Client: The target is an ATP-binding protein from Streptomyces.

Target sequence: MATHTAPEIQEMGCHDARAEVRAVVEAACRLRSGQARRFREDALLVAGELTSNAILHGGGLTRFNARIEDGSLLVQVSDRSMTAPHLVRHDPGLPGGFGWMITQRLASHVSVDIQPDGKTVTAVLALP

Starting nanobody sequence: QVQLVESGGGLVQPGGSLRLSCAASGFTVGPSLMTWVRQAPGKGPEWIAVILPAGLTVRTDSTKGRFTISRDNAKNTLYLQMTSLKPEDTALYYCAKLEDFTMEPLYRGPGTQVTVSS

The predicted pose of the binder on its target:
Amino acid sequence: MATHTAPEIQEMGCHDARAEVRAVVEAACRLRSGQARRFREDALLVAGELTSNAILHGGGLTRFNARIEDGSLLVQVSDRSMTAPHLVRHDPGLPGGFGWMITQRLASHVSVDIQPDGKTVTAVLALP
Amino acid sequence: QVQLVESGGGLVQPGGSLRLSCAASGFTVGPSLMTWVRQAPGKGPEWIAVILPAGLTVRTDSTKGRFTISRDNAKNTLYLQMTSLKPEDTALYYCAKLEDFTMEPLYRGPGTQVTVSS
Repeated sequence: MATHTAPEIQEMGCHDARAEVRAVVEAACRLRSGQARRFREDALLVAGELTSNAILHGGGLTRFNARIEDGSLLVQVSDRSMTAPHLVRHDPGLPGGFGWMITQRLASHVSVDIQPDGKTVTAVLALP
Repeated sequence: QVQLVESGGGLVQPGGSLRLSCAASGFTVGPSLMTWVRQAPGKGPEWIAVILPAGLTVRTDSTKGRFTISRDNAKNTLYLQMTSLKPEDTALYYCAKLEDFTMEPLYRGPGTQVTVSS
């Protein structure tokens, strides 16, 4: 039996995170209203910002979790950086820094837990 | 085919107002992540404002609250209301649709020129 594990940055792609958020929200939101659809789309923006920050600035995404707790969606993202999250406002692309601003406006709570091997960012979004 | 066409730019005196329009075809503006961006000569692009699918808007502090993004879903059109215009607002203004997870630009228009000068 032979196993090979390369020391590499975890590249659990944005597609996996997107699919997980969509599945959790659809399971929790039994609504067929436009509010439920808009919430799902806003949740995807927040999850996308957190995962992109982990991949691009945090040394790689080491853990992703999305779940419903007490009437809220919790999105948790861990990476290898002990530095608090930064706004992506210096990206030479079109939107400069607005991803973090959007996250702060959409989430009822955002927290950062810094550990010796990285950090975990948690965003809490109240269900509609 | 997806198309974004801006209009409403032009020459305006300092202190004036303009309303820019961005007519969209090939997709629906209402559920989309939409933004206005400007680019002044010799400078990089600067985002002005974004409107989210749920209708929340976020705007840059650099315009000091003078610019407001909005949309009319019946006309499939995005707007930028600009007031108290200053020479420093002179730029090419364009709208864009962003990808709803990564916020990367998917489509942009050719832009409309705004020139603020005496």

Consultant: Every structure and effect on binding here is a computed prediction, not a measurement.

Client: The binder's F101, in CDR3, rests against the target's helical residues C14, A17, R18, L44, A47 and G48. Is predicted binding tighter or looser after F101Y?

Consultant: Looser, so the starting design remains the current lead. The mutant cannot be placed reliably on the target. Tyrosine adds only a hydroxyl, which suggests this largely nonpolar pocket lacks either room or a hydrogen-bond partner for it.

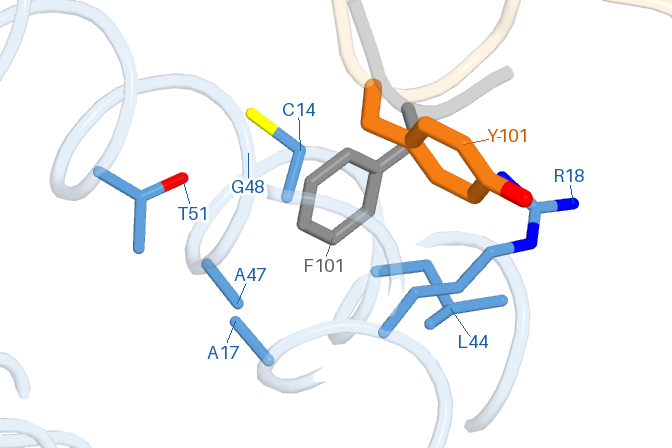
F101Y is overlaid on the earlier pose, with the old side chain gray, the new one orange, and target residues including C14, L44 and G48 blue. In every panel, a dashed line is a polar contact in that particular model; some don't hold up in repeat predictions, and the text doesn't count them.

Client: The binder's L33, in CDR1, touches target L45. Does L33W leave predicted affinity intact?

Consultant: No, it drops, and no dependable binding arrangement emerges. Tryptophan is probably too bulky for the space leucine fills against this helix.

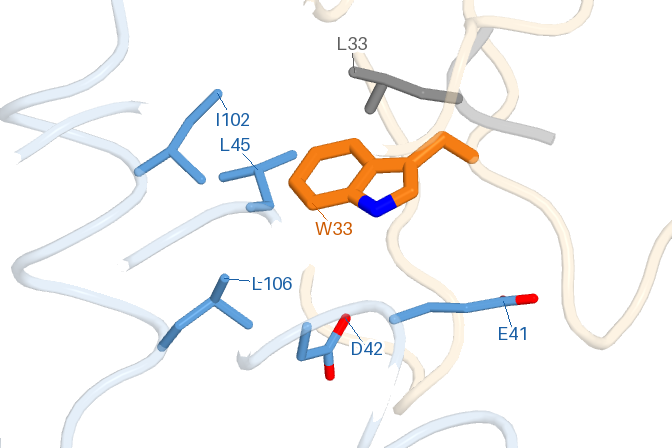
L33W is shown with target E41, D42, L45, I102 and L106.

Client: In CDR2, P53 touches target E41; in CDR3, D100 forms a salt bridge with target R18. Where does P53S with D100P rank against the current lead in predicted binding?

Consultant: Above it, so both changes carry forward. S53 meets target R38, and P100 lies against target L44 and L45. The binder's W47 gains a hydrogen bond to the target's G93 backbone, while its M103 loses target G99 and I102. Covering the leucines with a nonpolar ring may outweigh the lost salt bridge, though neither change can be credited alone.

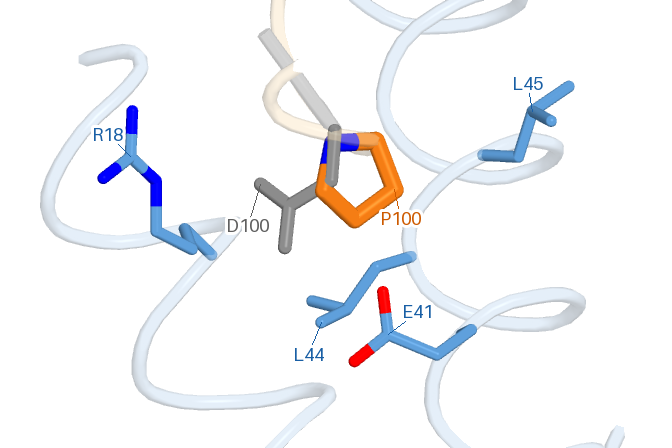
D100P is shown with target R18, E41, L44 and L45.

Client: In CDR2, L52 nestles among target L45, I102 and L106, and L56 leans on target R105. Which is predicted to bind more tightly, the mutant with L52G and L56F or the current lead?

Consultant: The current lead, by far. The mutant's placement is uncertain. Glycine likely leaves a hydrophobic patch uncovered, and phenylalanine may crowd its neighbors, but the effects cannot be separated.

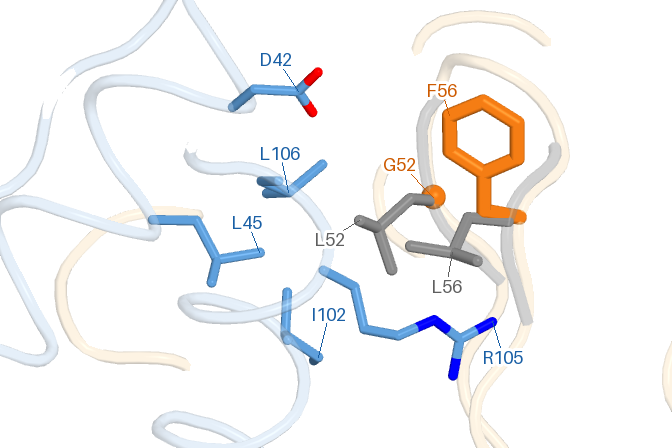
L52G and L56F are overlaid on the earlier pose, beside target L45, I102, R105 and L106.

Client: In CDR3, M103 touches target L45, while E104 has no consistent partner. Tighter or looser modelled binding after M103I and E104S?

Consultant: Looser. I103 only grazes target L45, P95 and G99, S104 also lacks a partner, and the binder's W47 loses its hydrogen bond to target G93. Branched isoleucine may fit less easily than flexible methionine.

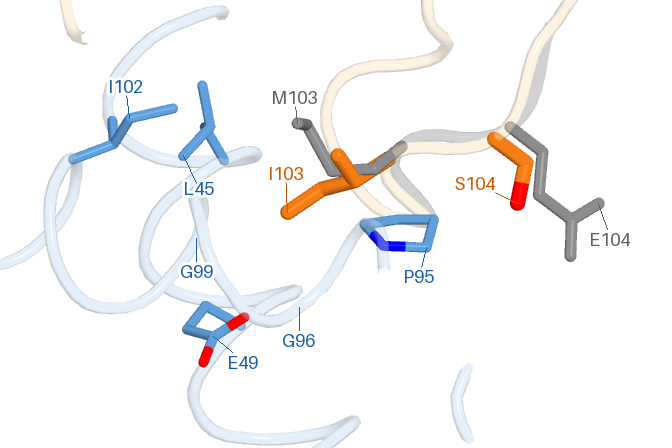
M103I and E104S appear with target L45, P95, G99 and I102.

Client: A54, in CDR2, just brushes target R38. Is predicted affinity intact after A54S?

Consultant: It actually rises sharply, and this mutant becomes the current lead. S54 still only brushes that arginine, but neighboring S53 gains a hydrogen bond to target E41, while the binder's W47 loses its hold on target G93. The benefit may be indirect, with serine settling the loop against this charged stretch of helix.

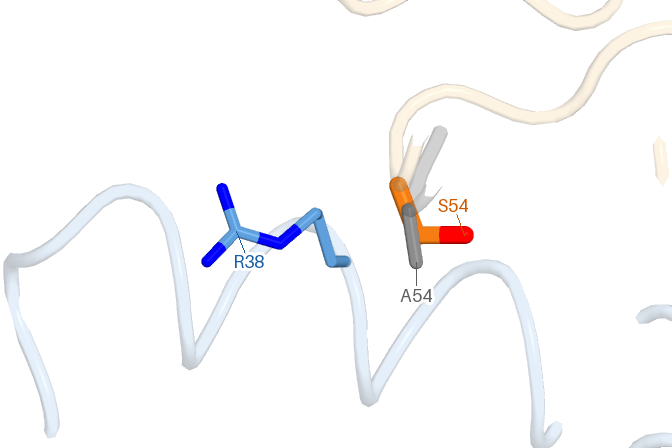
A54S is shown beside target R38.

Client: The binder's L33 still touches target L45. How does L33W rank in predicted binding against this new lead?

Consultant: Far below it, again without a trustworthy placement. A loss in both backgrounds strengthens the inference that space here is limited.

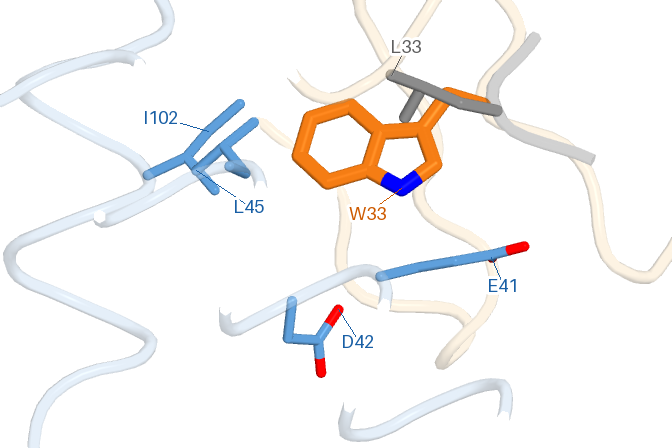
L33W appears with target E41, D42, L45 and I102.

Client: The binder's P100 now sits against target E41 and L45. Which is expected to bind more tightly, P100G or the current lead?

Consultant: The current lead. G100 merely skims target L44 and L45, and the binder's F101 loses target T51, although its M103 gains target I102. Glycine probably gives up both proline's nonpolar surface and its stiffening of the loop.

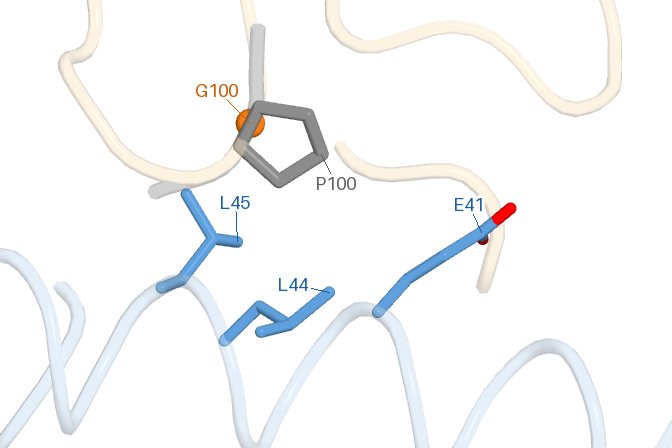
P100G is shown with target E41, L44 and L45.

Client: The binder's F101 sits among target A17, R18, L44, A47, G48 and T51, and its M103 touches target L45. Tighter or looser predicted binding after F101E and M103V?

Consultant: Much looser, with no credible complex. Burying a charge in the phenylalanine's pocket is the likely cost, though the shorter valine may contribute.

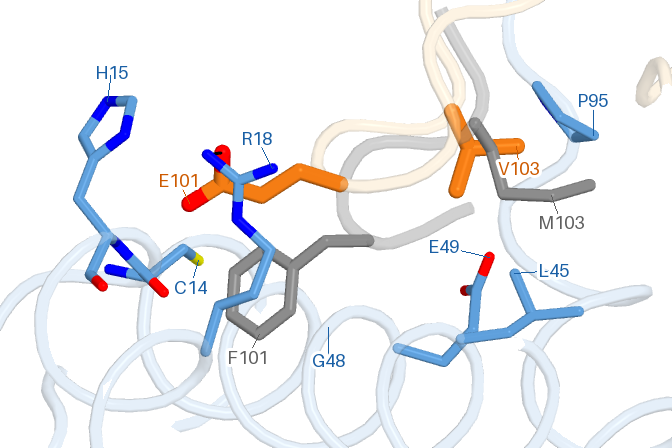
F101E and M103V appear with target C14, R18, L45, G48 and P95.

Client: The binder's L52 contacts target L45, I102 and L106, and its P100 contacts target E41 and L45. Do L52M and P100L preserve computed affinity?

Consultant: No, it falls. L100 adds target L44, but M52 keeps only target L45, which the binder's L33 no longer reaches. Leucine's branched shape may cover the patch at position 52 better than methionine, although either change could be responsible.

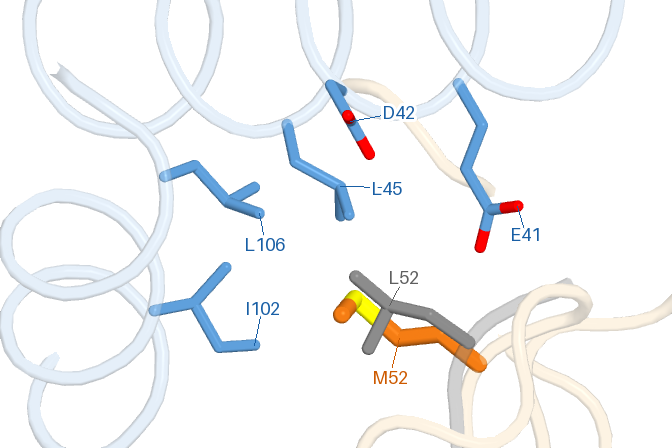
L52M is shown with target E41, D42, L45, I102 and L106.

Client: P31, in CDR1, grazes target E41, and E99, in CDR3, forms a salt bridge with target R18. Where does P31D with E99D stand against the current lead in modelled binding?

Consultant: Above it, so both are kept. D31 lies against target R37 and forms a salt bridge with it, D99 retains the bridge to target R18, and the binder's P100 picks up target L44. The added charge pair is a plausible reason, but the shorter acid at position 99 may also help.

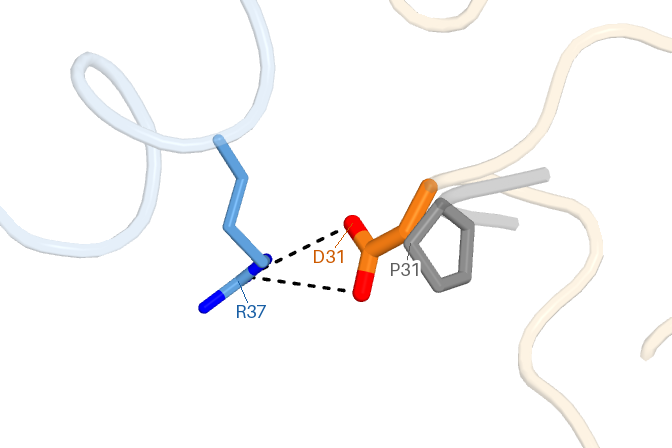
P31D is shown beside target R37.

Client: The binder's S53 hydrogen-bonds to target E41, and its P100 covers target E41, L44 and L45. Compare S53N plus P100W with the current lead: which has tighter predicted binding?

Consultant: The current lead, by a wide margin. N53 touches target E41 without the hydrogen bond, and W100 lies against target R18, R22 and L44. The binder's F101 loses target L44 and A47, and its D31 sits less snugly on target R37, despite gains elsewhere in CDR2. Tryptophan may be displacing the adjacent phenylalanine, compounding the lost hydrogen bond.

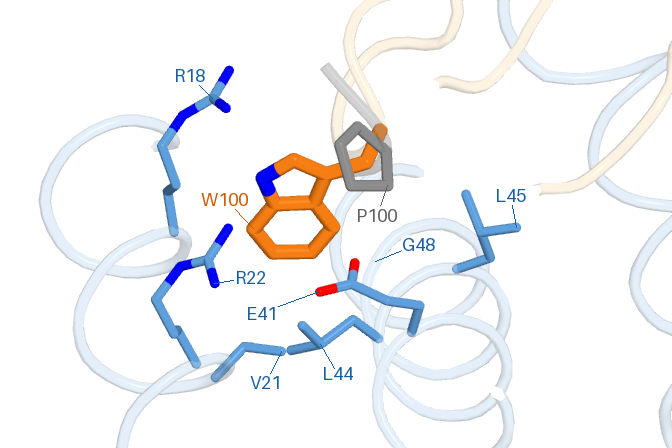
P100W appears with target R18, R22, E41, L44 and L45.

Client: R59, in CDR2, makes only glancing contact with target F98. Is binding expected to be tighter or looser after R59E?

Consultant: Neither, really, so the current lead keeps arginine. E59 makes the same faint contact. Charge probably matters little at this edge of the interface.

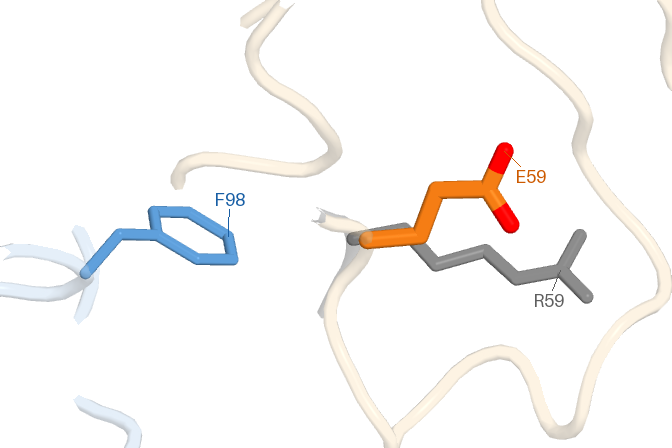
R59E is shown beside target F98.

Client: The binder's S54 brushes target R38, and its L56 leans on target R105. Does predicted affinity hold after S54T and L56V?

Consultant: No, it drops steeply. T54 has no lasting contact, while V56 still meets target R105, which gains a hydrogen bond to the binder's T57 backbone. The binder's D31 loses close packing with target R37 but gains a salt bridge to target R38. These contacts don't explain so large a drop; branching next to the backbone may strain the loop.

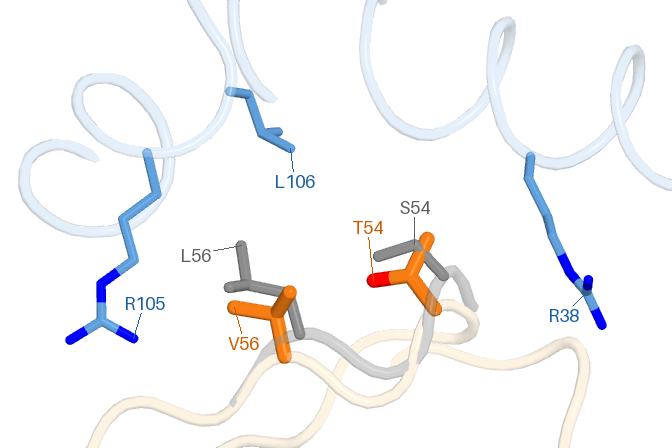
S54T and L56V appear with target R38, R105 and L106.

Client: The binder's D31 pairs with target R37, and its F101 fills the pocket of target C14, A17, R18, L44, A47, G48 and T51. How does D31L with F101H rank in predicted binding?

Consultant: Far below the current lead, with no reliable fit to inspect. Leucine cannot form the salt bridge, and histidine is smaller and more polar than phenylalanine, so both could hurt.

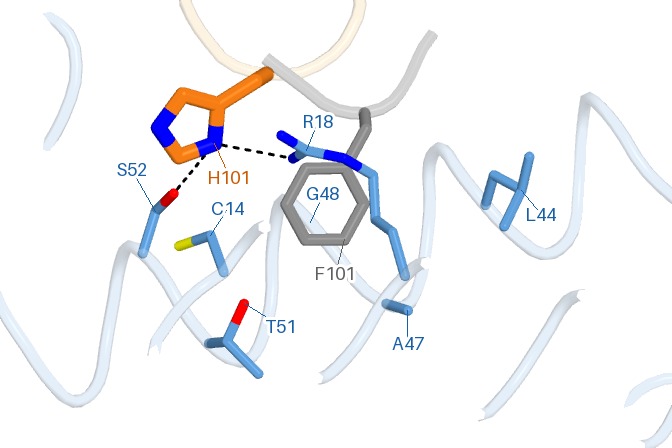
F101H is shown with target C14, R18, L44, A47, G48 and T51.

Client: The binder's F101 occupies that same pocket, while its M103 now only skims target L45 and I102. Which is modelled to bind more tightly, F101Q with M103N or the current lead?

Consultant: The current lead, by a long way. The mutant finds no convincing position. Polar amides presumably make poor substitutes for hydrophobic side chains here, though their separate costs are unknown.

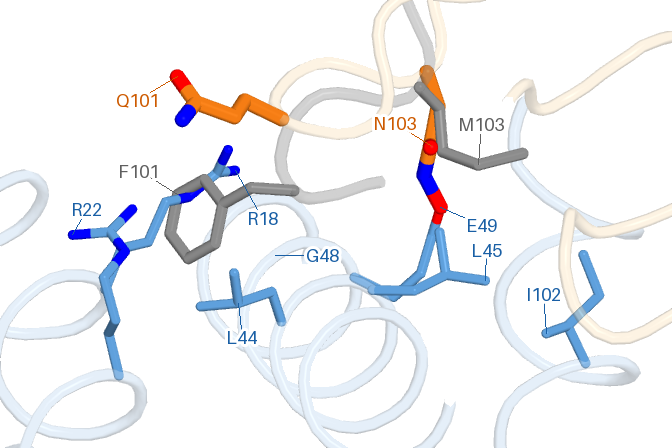
F101Q and M103N appear with target R18, L44, L45, G48 and I102.

Client: Which design comes out best overall?

Consultant: The one carrying P31D, P53S, A54S, E99D and D100P. Its predicted binding is far better than the starting design's, and its interface is modelled with confidence.

Final sequence: QVQLVESGGGLVQPGGSLRLSCAASGFTVGDSLMTWVRQAPGKGPEWIAVILSSGLTVRTDSTKGRFTISRDNAKNTLYLQMTSLKPEDTALYYCAKLDPFTMEPLYRGPGTQVTVSS

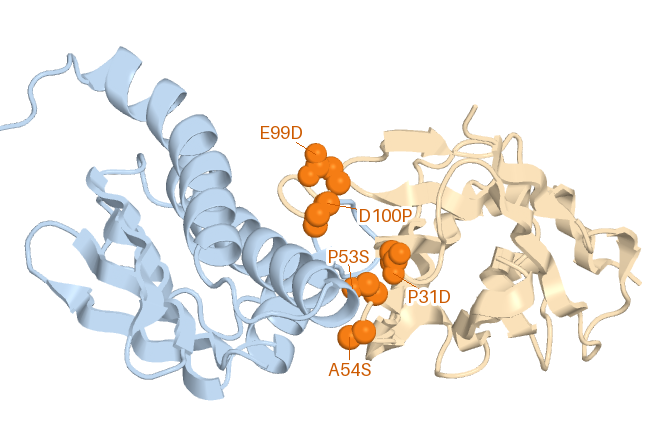
The whole final complex shows the target in pale blue and the binder in pale orange, with side chains that differ from the start as orange spheres.

Client: What does this target want from a binder?

Consultant: The predictions favor a closely fitted hydrophobic center. On the binder, that means phenylalanine at 101 in the pocket between helices, compact proline at 100 over target L44 and L45, and leucines at 33 and 52 around target L45. The binder's W47, V50 and V58 extend that surface over target F98, though no mutant probes them.

Around the center, they favor short polar side chains: aspartates at 31 and 99 facing target R37 and R18, serine at 53 bonding to target E41, and serine beside it at 54. Leucine stays at 56 against target R105, while position 59 tolerates either charge.

They argue against tryptophan at 33, glycine at 100 and even tyrosine at 101. With less certainty, because the changes come in pairs, they also disfavor polar or charged residues at 101, larger ones at 100, branching near the backbone at 54 and 56, and replacing the binder's L52 or M103.